# Fitting a minibinder to an inclusion body protein

How does a small helical protein grip a surface where oily and charged groups lie side by side? Nonpolar side chains favor burial, while charged and polar ones need partners to replace the water they lose. Our target, an inclusion body protein from Alphaproteobacteria (possibly a single domain of it), presents this mixture across strands and loops.

Target sequence: MMQPDIPASQKPPCIPTLPSTQLNIVTLIDVVGTLRTGSVTGNTGLMDNGGESTGKGTNALRTVCRQGQVLNWLVYCTDMEKRPDGSWPLFARVVNIVFILSDNTPQYRKICNDLKIYGGPDKVRSPWTPSYYYWAGSIVPDLEPGLYPYRLVLECDTIDRSRKCYFNLDGPILEVVPLDGHAKLNAKEDLHQ

Starting minibinder, 63 residues: SVEEIKRELEKILEEVRKREEDEDYRELAWLLELVIENAESIAEKILEKVLEATQQFMEFMKS

Structure prediction before any mutation:
Amino acid sequence: MMQPDIPASQKPPCIPTLPSTQLNIVTLIDVVGTLRTGSVTGNTGLMDNGGESTGKGTNALRTVCRQGQVLNWLVYCTDMEKRPDGSWPLFARVVNIVFILSDNTPQYRKICNDLKIYGGPDKVRSPWTPSYYYWAGSIVPDLEPGLYPYRLVLECDTIDRSRKCYFNLDGPILEVVPLDGHAKLNAKEDLHQ
Amino acid sequence: SVEEIKRELEKILEEVRKREEDEDYRELAWLLELVIENAESIAEKILEKVLEATQQFMEFMKS
């Protein structure tokens, strides 16, 4: 697939698409490791394709994004190859994105429009997409610039596939900057308050 | 080591790029570029698993 101009809410990115308004946030997860330790610590890493973001490769990713920008949340599992017996490996998906304050209390403010799951499990076409789920949403256009911590809720099967397990991935932050490009000016002018 | 894993991933990326007309290879190329760019920050255990998974994918595609 060439570089299609596809809205994030309709299809997961199969190729890099980097219009100025789209950001892809990737969760890389070792599902088996997470199940064995009971924790995402040491078993996950977050990264995005934004040029201004920090903490890439860690659970403390700080994604720089703008009012109105479309964000995609994708998961890639380290066990992505279909097994010789035709069964899929263990995989995980995001089942919720929860904005929280730094003390883990709920964020009362709406951060994203149309924030929900997209795609579906019935679209298994390749070893990299055994679960074709992703989340997407757009930053509310008049959202106050600032830091918005959030939690990814991840779902995966147990190793024996008899039930579902849920893990919270805490640490990531959206850094919302003004659409009009004041981000660099605001960084220099944070002395006022 | 992280540097050895990174070097191996770069070799695989070079081969994957030769087949980018295939949607699955394009997606793998994109993912590998992102992982390689951030290899020093990703936990080494995770990088090892990515390398193993990618090698298995390439072996599967030979058949």

All structures here are predicted, and every verdict on binding is computed from them rather than measured.

At the start, the binder's second helix lays Trp30, Leu31 and Leu34 against strand residues of the target, including Val26, Met47 and Tyr76. Its third helix runs past the target's Leu28 and Asp30 to Glu81 and Trp128. Each round mutates the working design, the best binder so far, and is compared with it.

## Round 1: Trp30Asn, Leu34Val, Thr54Met

It seems from the prediction that the Trp30Asn, Leu34Val, Thr54Met variant binds far less strongly than the working design. The binder's Trp30 spans the target's Asn24, Val26, Leu74 and Tyr76, whereas asparagine makes no lasting contact. The shorter Val34 keeps the target's Met47 but loses Val26. Met54 gains packing on the target's Trp128, and the binder shifts position. Lost nonpolar coverage of the strands is a likely cause, though no single mutation can be blamed. We keep the starting design.

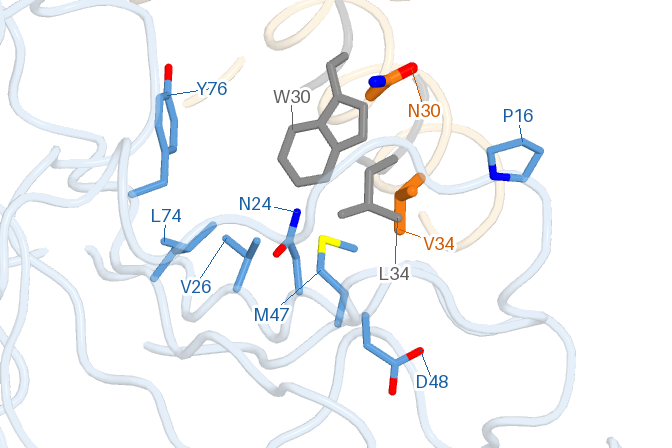
Trp30Asn and Leu34Val near the target's Val26, Met47 and Tyr76, with old side chains gray, new ones orange and target residues blue. Only one of the repeated predictions is pictured each time, with dashes for its possible hydrogen bonds; only those that persist from model to model count as bonds in the text.

## Round 2: Glu23Pro, Ala53Lys, Gln56Ser

The Glu23Pro, Ala53Lys, Gln56Ser variant, modelled with the target, is seemingly no different as a binder. Pro23 gives up a faint contact with the target's Lys11. Lys53 reaches much farther than alanine, lying against the target's Tyr76, Thr78, Met80 and Trp128 and hydrogen bonding to the backbone of Cys77 and Pro127. Ser56 trades the target's Glu81 for Met80 and Trp128. However, the binder moves, and its Leu34, Val50 and Phe57 each lose a partner. Gains and losses may cancel, and the starting design stays.

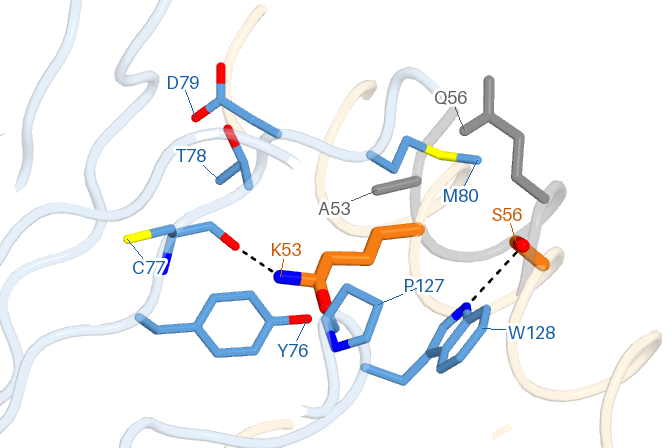
Ala53Lys and Gln56Ser beside the target's Tyr76, Thr78, Met80 and Trp128.

## Round 3: Phe57Ile

With Phe57Ile in place, the binder is predicted to outperform the working design. In the third helix, isoleucine keeps phenylalanine's backbone hydrogen bond to the target's Glu81 and its packing on Trp128, but lets go of Pro127. The new contacts lie in the binder's second helix: Asp24 and Tyr25 now rest against that same tryptophan, and Asp24 adds a backbone hydrogen bond to it. The smaller side chain plausibly lets both helices settle around the target's loop. Phe57Ile is carried forward.

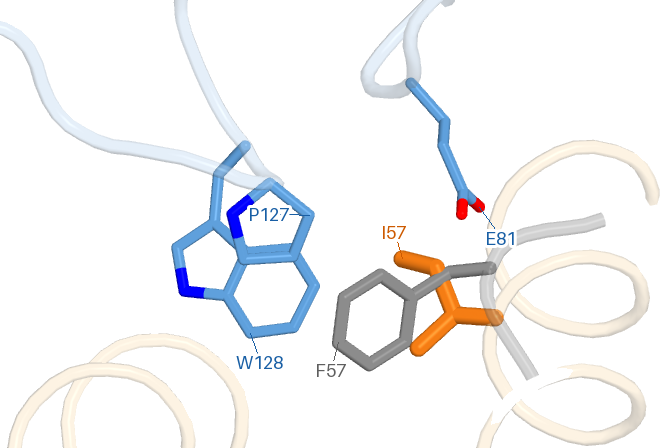
Phe57Ile with the target's Glu81, Pro127 and Trp128.

## Round 4: Ser41Gly, Ala43Pro, Ile46Val

Against the working design, the combination of Ser41Gly, Ala43Pro and Ile46Val likely wins on predicted binding. All three lie in or near the turn between the second and third helices. Gly41 only grazes the target's Gly57, where serine sat snugly. Pro43 turns alanine's faint contact into packing on the target's Gly42 and Thr44, while Val46 releases Thr44 and keeps the target's Leu28 and Asn43. The binder's Asn38 also gains the target's Met47, and Ile42 gains the target's Leu28.

Glycine permits unusual backbone angles and proline restricts them, so the turn may now fit more closely. The credit belongs to the set, and all three are kept.

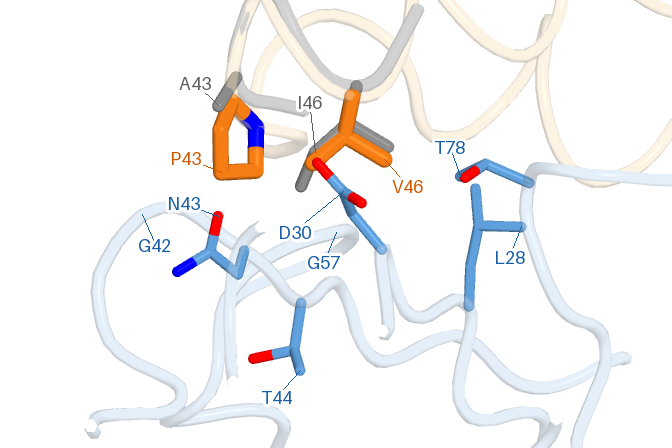
Ile46Val and Ala43Pro near the target's Leu28, Gly42, Asn43 and Thr44.

## Round 5: Leu34Phe, Asn38Glu, Pro43Ala

Judged against the working design, the set Leu34Phe, Asn38Glu and Pro43Ala confers greatly diminished predicted binding. The original residues touch the target's Val26 and Met47 (Leu34), Met47 and Lys56 (Asn38), and Gly42 and Thr44 (Pro43). The variant cannot be placed reliably on the target, so there are no new contacts to interpret. A bulky ring and a new charge near Met47 are possible culprits. None is retained.

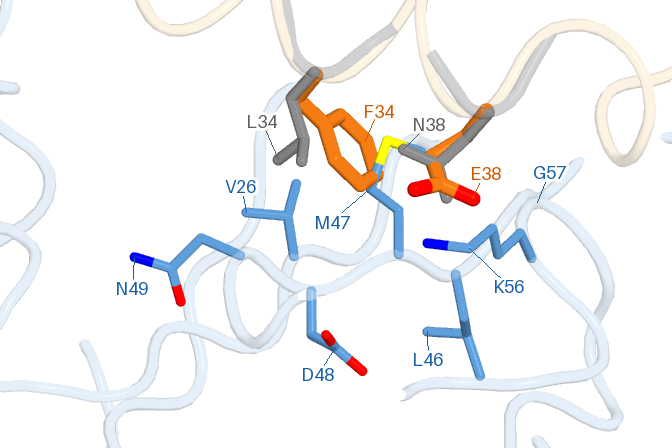
Leu34Phe and Asn38Glu, laid onto the earlier design's pose, near the target's Val26, Met47 and Lys56.

## Round 6: Tyr25Val, Glu27Asp, Gly41Asp

Owing to Tyr25Val, Glu27Asp and Gly41Asp together, the modelled complex weakens sharply. In the working design, Glu27 forms a salt bridge with the target's Lys11, hydrogen bonds to Tyr76 and Ser126, and lies against Cys14 and Trp128. Aspartate has the same charge but is one carbon shorter, and holds none of these partners. Val25 loses tyrosine's contact with the target's Trp128, as does the binder's unchanged Leu28. Asp41 does meet the target's Gly57, but the losses around the tryptophan probably matter more. The variant is dropped.

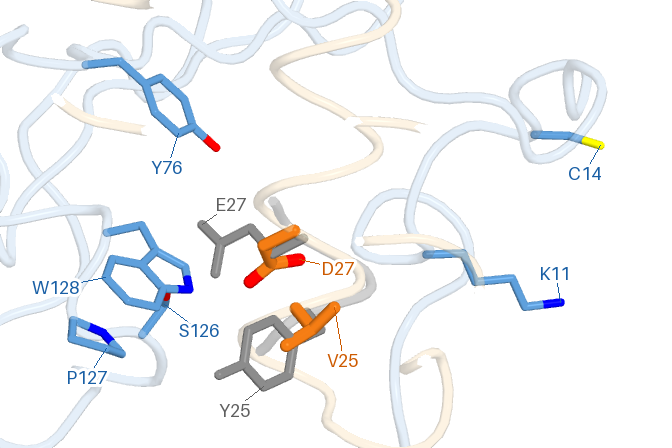
Glu27Asp and Tyr25Val near the target's Lys11, Tyr76, Ser126 and Trp128.

## Round 7: Glu27Met, Gly41Asn, Val50Met

It seems that the Glu27Met, Gly41Asn, Val50Met variant binds less strongly in the model than the working design. Methionine has length but no carboxylate, and Met27 merely brushes the target's Pro16 and Tyr76. In the third helix, Met50 loosens valine's contact with the target's Leu28. Asn41 gains a hydrogen bond to the backbone of the target's Lys56 and packs against Gly57 and Thr58, apparently too little to compensate. We keep the working design.

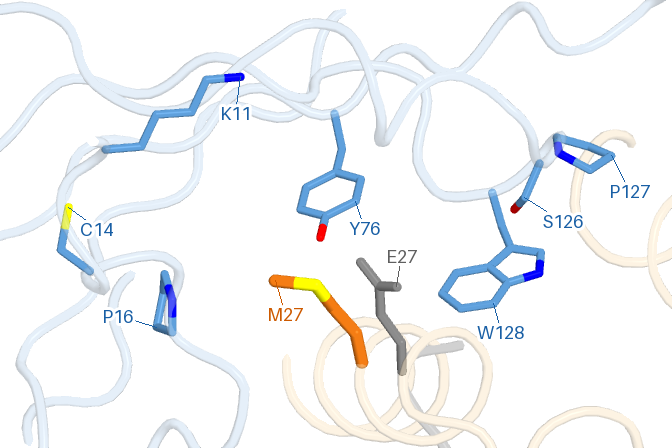
Glu27Met among the target's Lys11, Pro16, Tyr76 and Ser126.

## Round 8: Val35Thr

The Val35Thr variant, modelled in complex with the target, appears to bind about as well as the working design. Threonine resembles valine in shape, with a hydroxyl replacing one methyl, and both only skim the target's Leu28 and Met47. The binder's Ile42 loses the target's Leu28 at no evident cost. Position 35 may be too lightly engaged for polarity to matter. Valine stays.

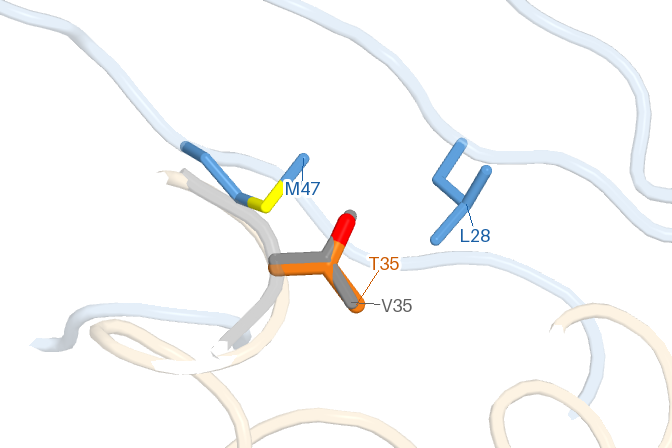
Val35Thr beside the target's Leu28 and Met47.

## Round 9: Leu28Arg, Leu34Met, Pro43Ser

With Leu28Arg, Leu34Met and Pro43Ser in place, the binder is expected to fall far short of the working design. The binder's Arg28 forms a salt bridge with the target's Glu81 but abandons leucine's packing on Trp128. The binder's Asp24 also loses its backbone hydrogen bond to that tryptophan, and Tyr25 its packing. Met34 keeps the target's Val26 and Met47 and adds Asp48 and Asn49. Ser43 replaces proline's packing with a hydrogen bond to the backbone of the target's Gly42. The new contacts may be poor payment for the loosened hold on Trp128, and the set is discarded.

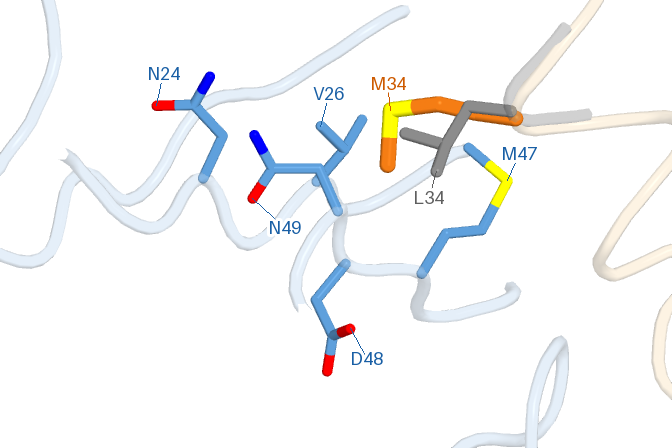
Leu34Met with the target's Val26, Met47, Asp48 and Asn49.

## Round 10: Ala53Lys

Against the working design, Ala53Lys likely ties on computed binding. Alanine now rests on the target's Met80, while lysine instead forms a salt bridge with Asp79 and lies along Glu81. Pairing charges costs both groups some hydration, which may explain the even trade. Alanine stays.

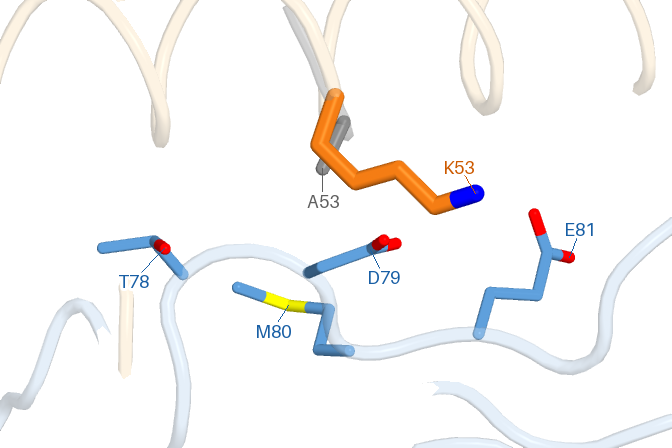
Ala53Lys near the target's Asp79, Met80 and Glu81.

## Round 11: Leu31Tyr

Judged against the working design, Leu31Tyr confers much weaker predicted binding. Leucine sits on the target's Tyr76, and the larger tyrosine also reaches the target's Leu28 and Met80. Its binder neighbors lose contacts, however: Tyr25 leaves the target's Trp128, Glu27 loses its hydrogen bond to Tyr76, and Trp30 leaves Val26. The ring probably acts as a wedge, touching more of the target while displacing the helix around it. Leucine is retained.

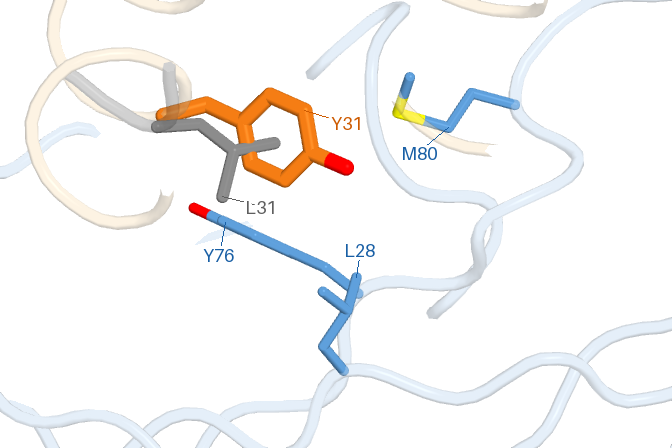
Leu31Tyr with the target's Leu28, Tyr76 and Met80.

## Round 12: Glu23Pro

With Glu23Pro alone, the modelled complex holds about as well as before. Glutamate makes only a glancing contact with the target's Lys11, and proline makes no consistent one. There seems to be little to lose here, and proline is often tolerated near the start of a helix. Glutamate stays.

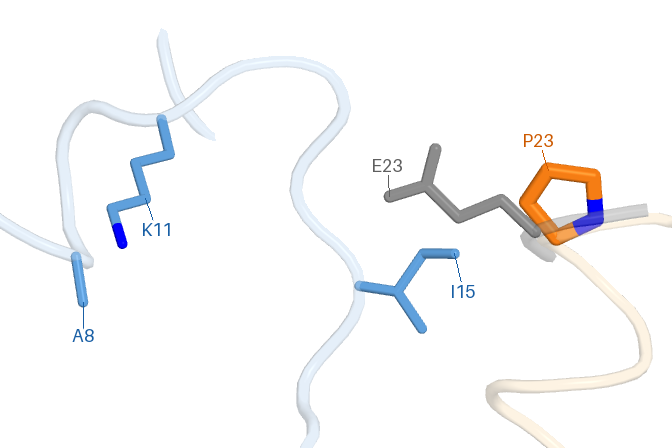
Glu23Pro near the target's Ala8, Lys11 and Ile15.

## Round 13: Asp24Glu

It seems that the Asp24Glu variant has about the same predicted affinity as the working design. Both residues lie against the target's Pro127 and Trp128 and make a backbone hydrogen bond with Trp128. A bond made through the backbone need not depend on side-chain length, which may explain the tolerance. We keep aspartate.

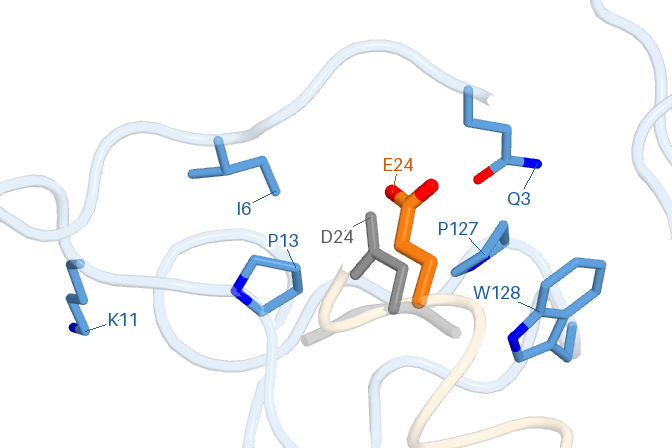
Asp24Glu beside the target's Pro127 and Trp128.

## Round 14: Glu27Leu

The Glu27Leu variant, modelled with the target, is seemingly a weaker binder. Leucine finds the target's Ile15 but cannot supply glutamate's salt bridge to Lys11 or its hydrogen bonds to Tyr76 and Ser126. The binder's Asp24 also loses the target's Pro127, and Tyr25 loses Trp128. This mutation isolates position 27. Together with the aspartate and methionine variants, it suggests that the site needs both charge and reach. Glutamate remains.

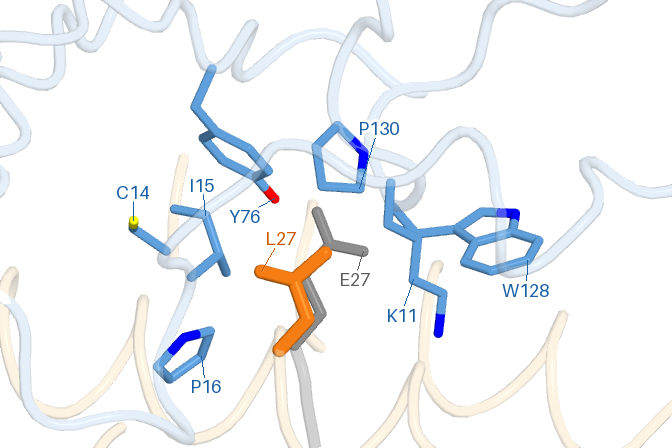
Glu27Leu among the target's Lys11, Ile15, Tyr76 and Trp128.

## Round 15: Glu23Trp, Tyr25Asp, Lys49Met

With Glu23Trp, Tyr25Asp and Lys49Met in place, the binder is predicted to underperform the working design. Trp23 exchanges a faint contact with the target's Lys11 for packing on Pro12 and Ile15, but Asp25 loses tyrosine's contact with Trp128. Met49 still lies against the target's Asp30 and Thr78 without lysine's salt bridge, although the binder's Lys45 now pairs with Asp30. The lost aromatic contact is a plausible cause, but it is not tested alone. The set is not adopted.

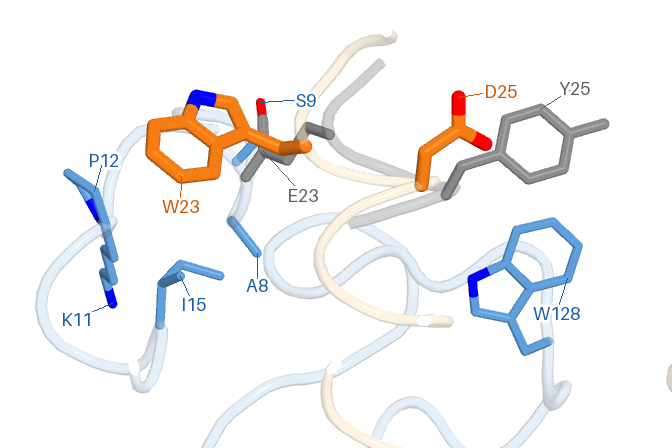
Glu23Trp and Tyr25Asp near the target's Pro12, Ile15 and Trp128.

## The resulting design

The best design overall comes from round 4 and carries Ser41Gly, Ala43Pro, Ile46Val and Phe57Ile. Its interface is modelled with confidence, and it is predicted to bind better than the starting design.

Final sequence: SVEEIKRELEKILEEVRKREEDEDYRELAWLLELVIENAEGIPEKVLEKVLEATQQIMEFMKS

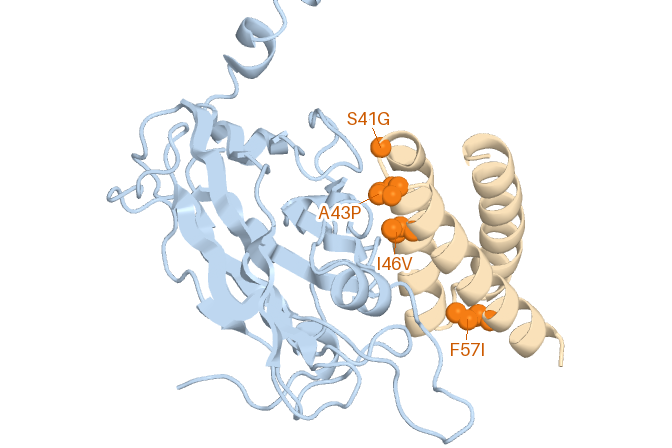
The final complex, with the target pale blue, the binder pale orange and the side chains that differ from the start as orange spheres.

## What this target wants from a binder

The predictions favor surrounding the target's Trp128 with the binder's Asp24, Tyr25, Leu28 and Ile57, with isoleucine preferred to phenylalanine at 57. Beside them, position 27 calls for glutamate, which reaches the target's Lys11, Tyr76 and Ser126.

Over the target's strands, the models favor a broad aromatic at binder position 30 and leucines at 31 and 34, although 30 and 34 are only changed in combination. At the binder's turn, Gly41, Pro43 and Val46 are favored as a group. Ile42 and Val50 cover the target's Leu28, and Lys49 pairs with the target's Asp30. Binder positions 23, 35 and 53 appear more forgiving, and 24 accepts either acid.

The predictions argue against tyrosine at 31, a shorter or nonpolar residue at 27, and any mutation that gains a local contact while pulling the second helix away from the target's Trp128.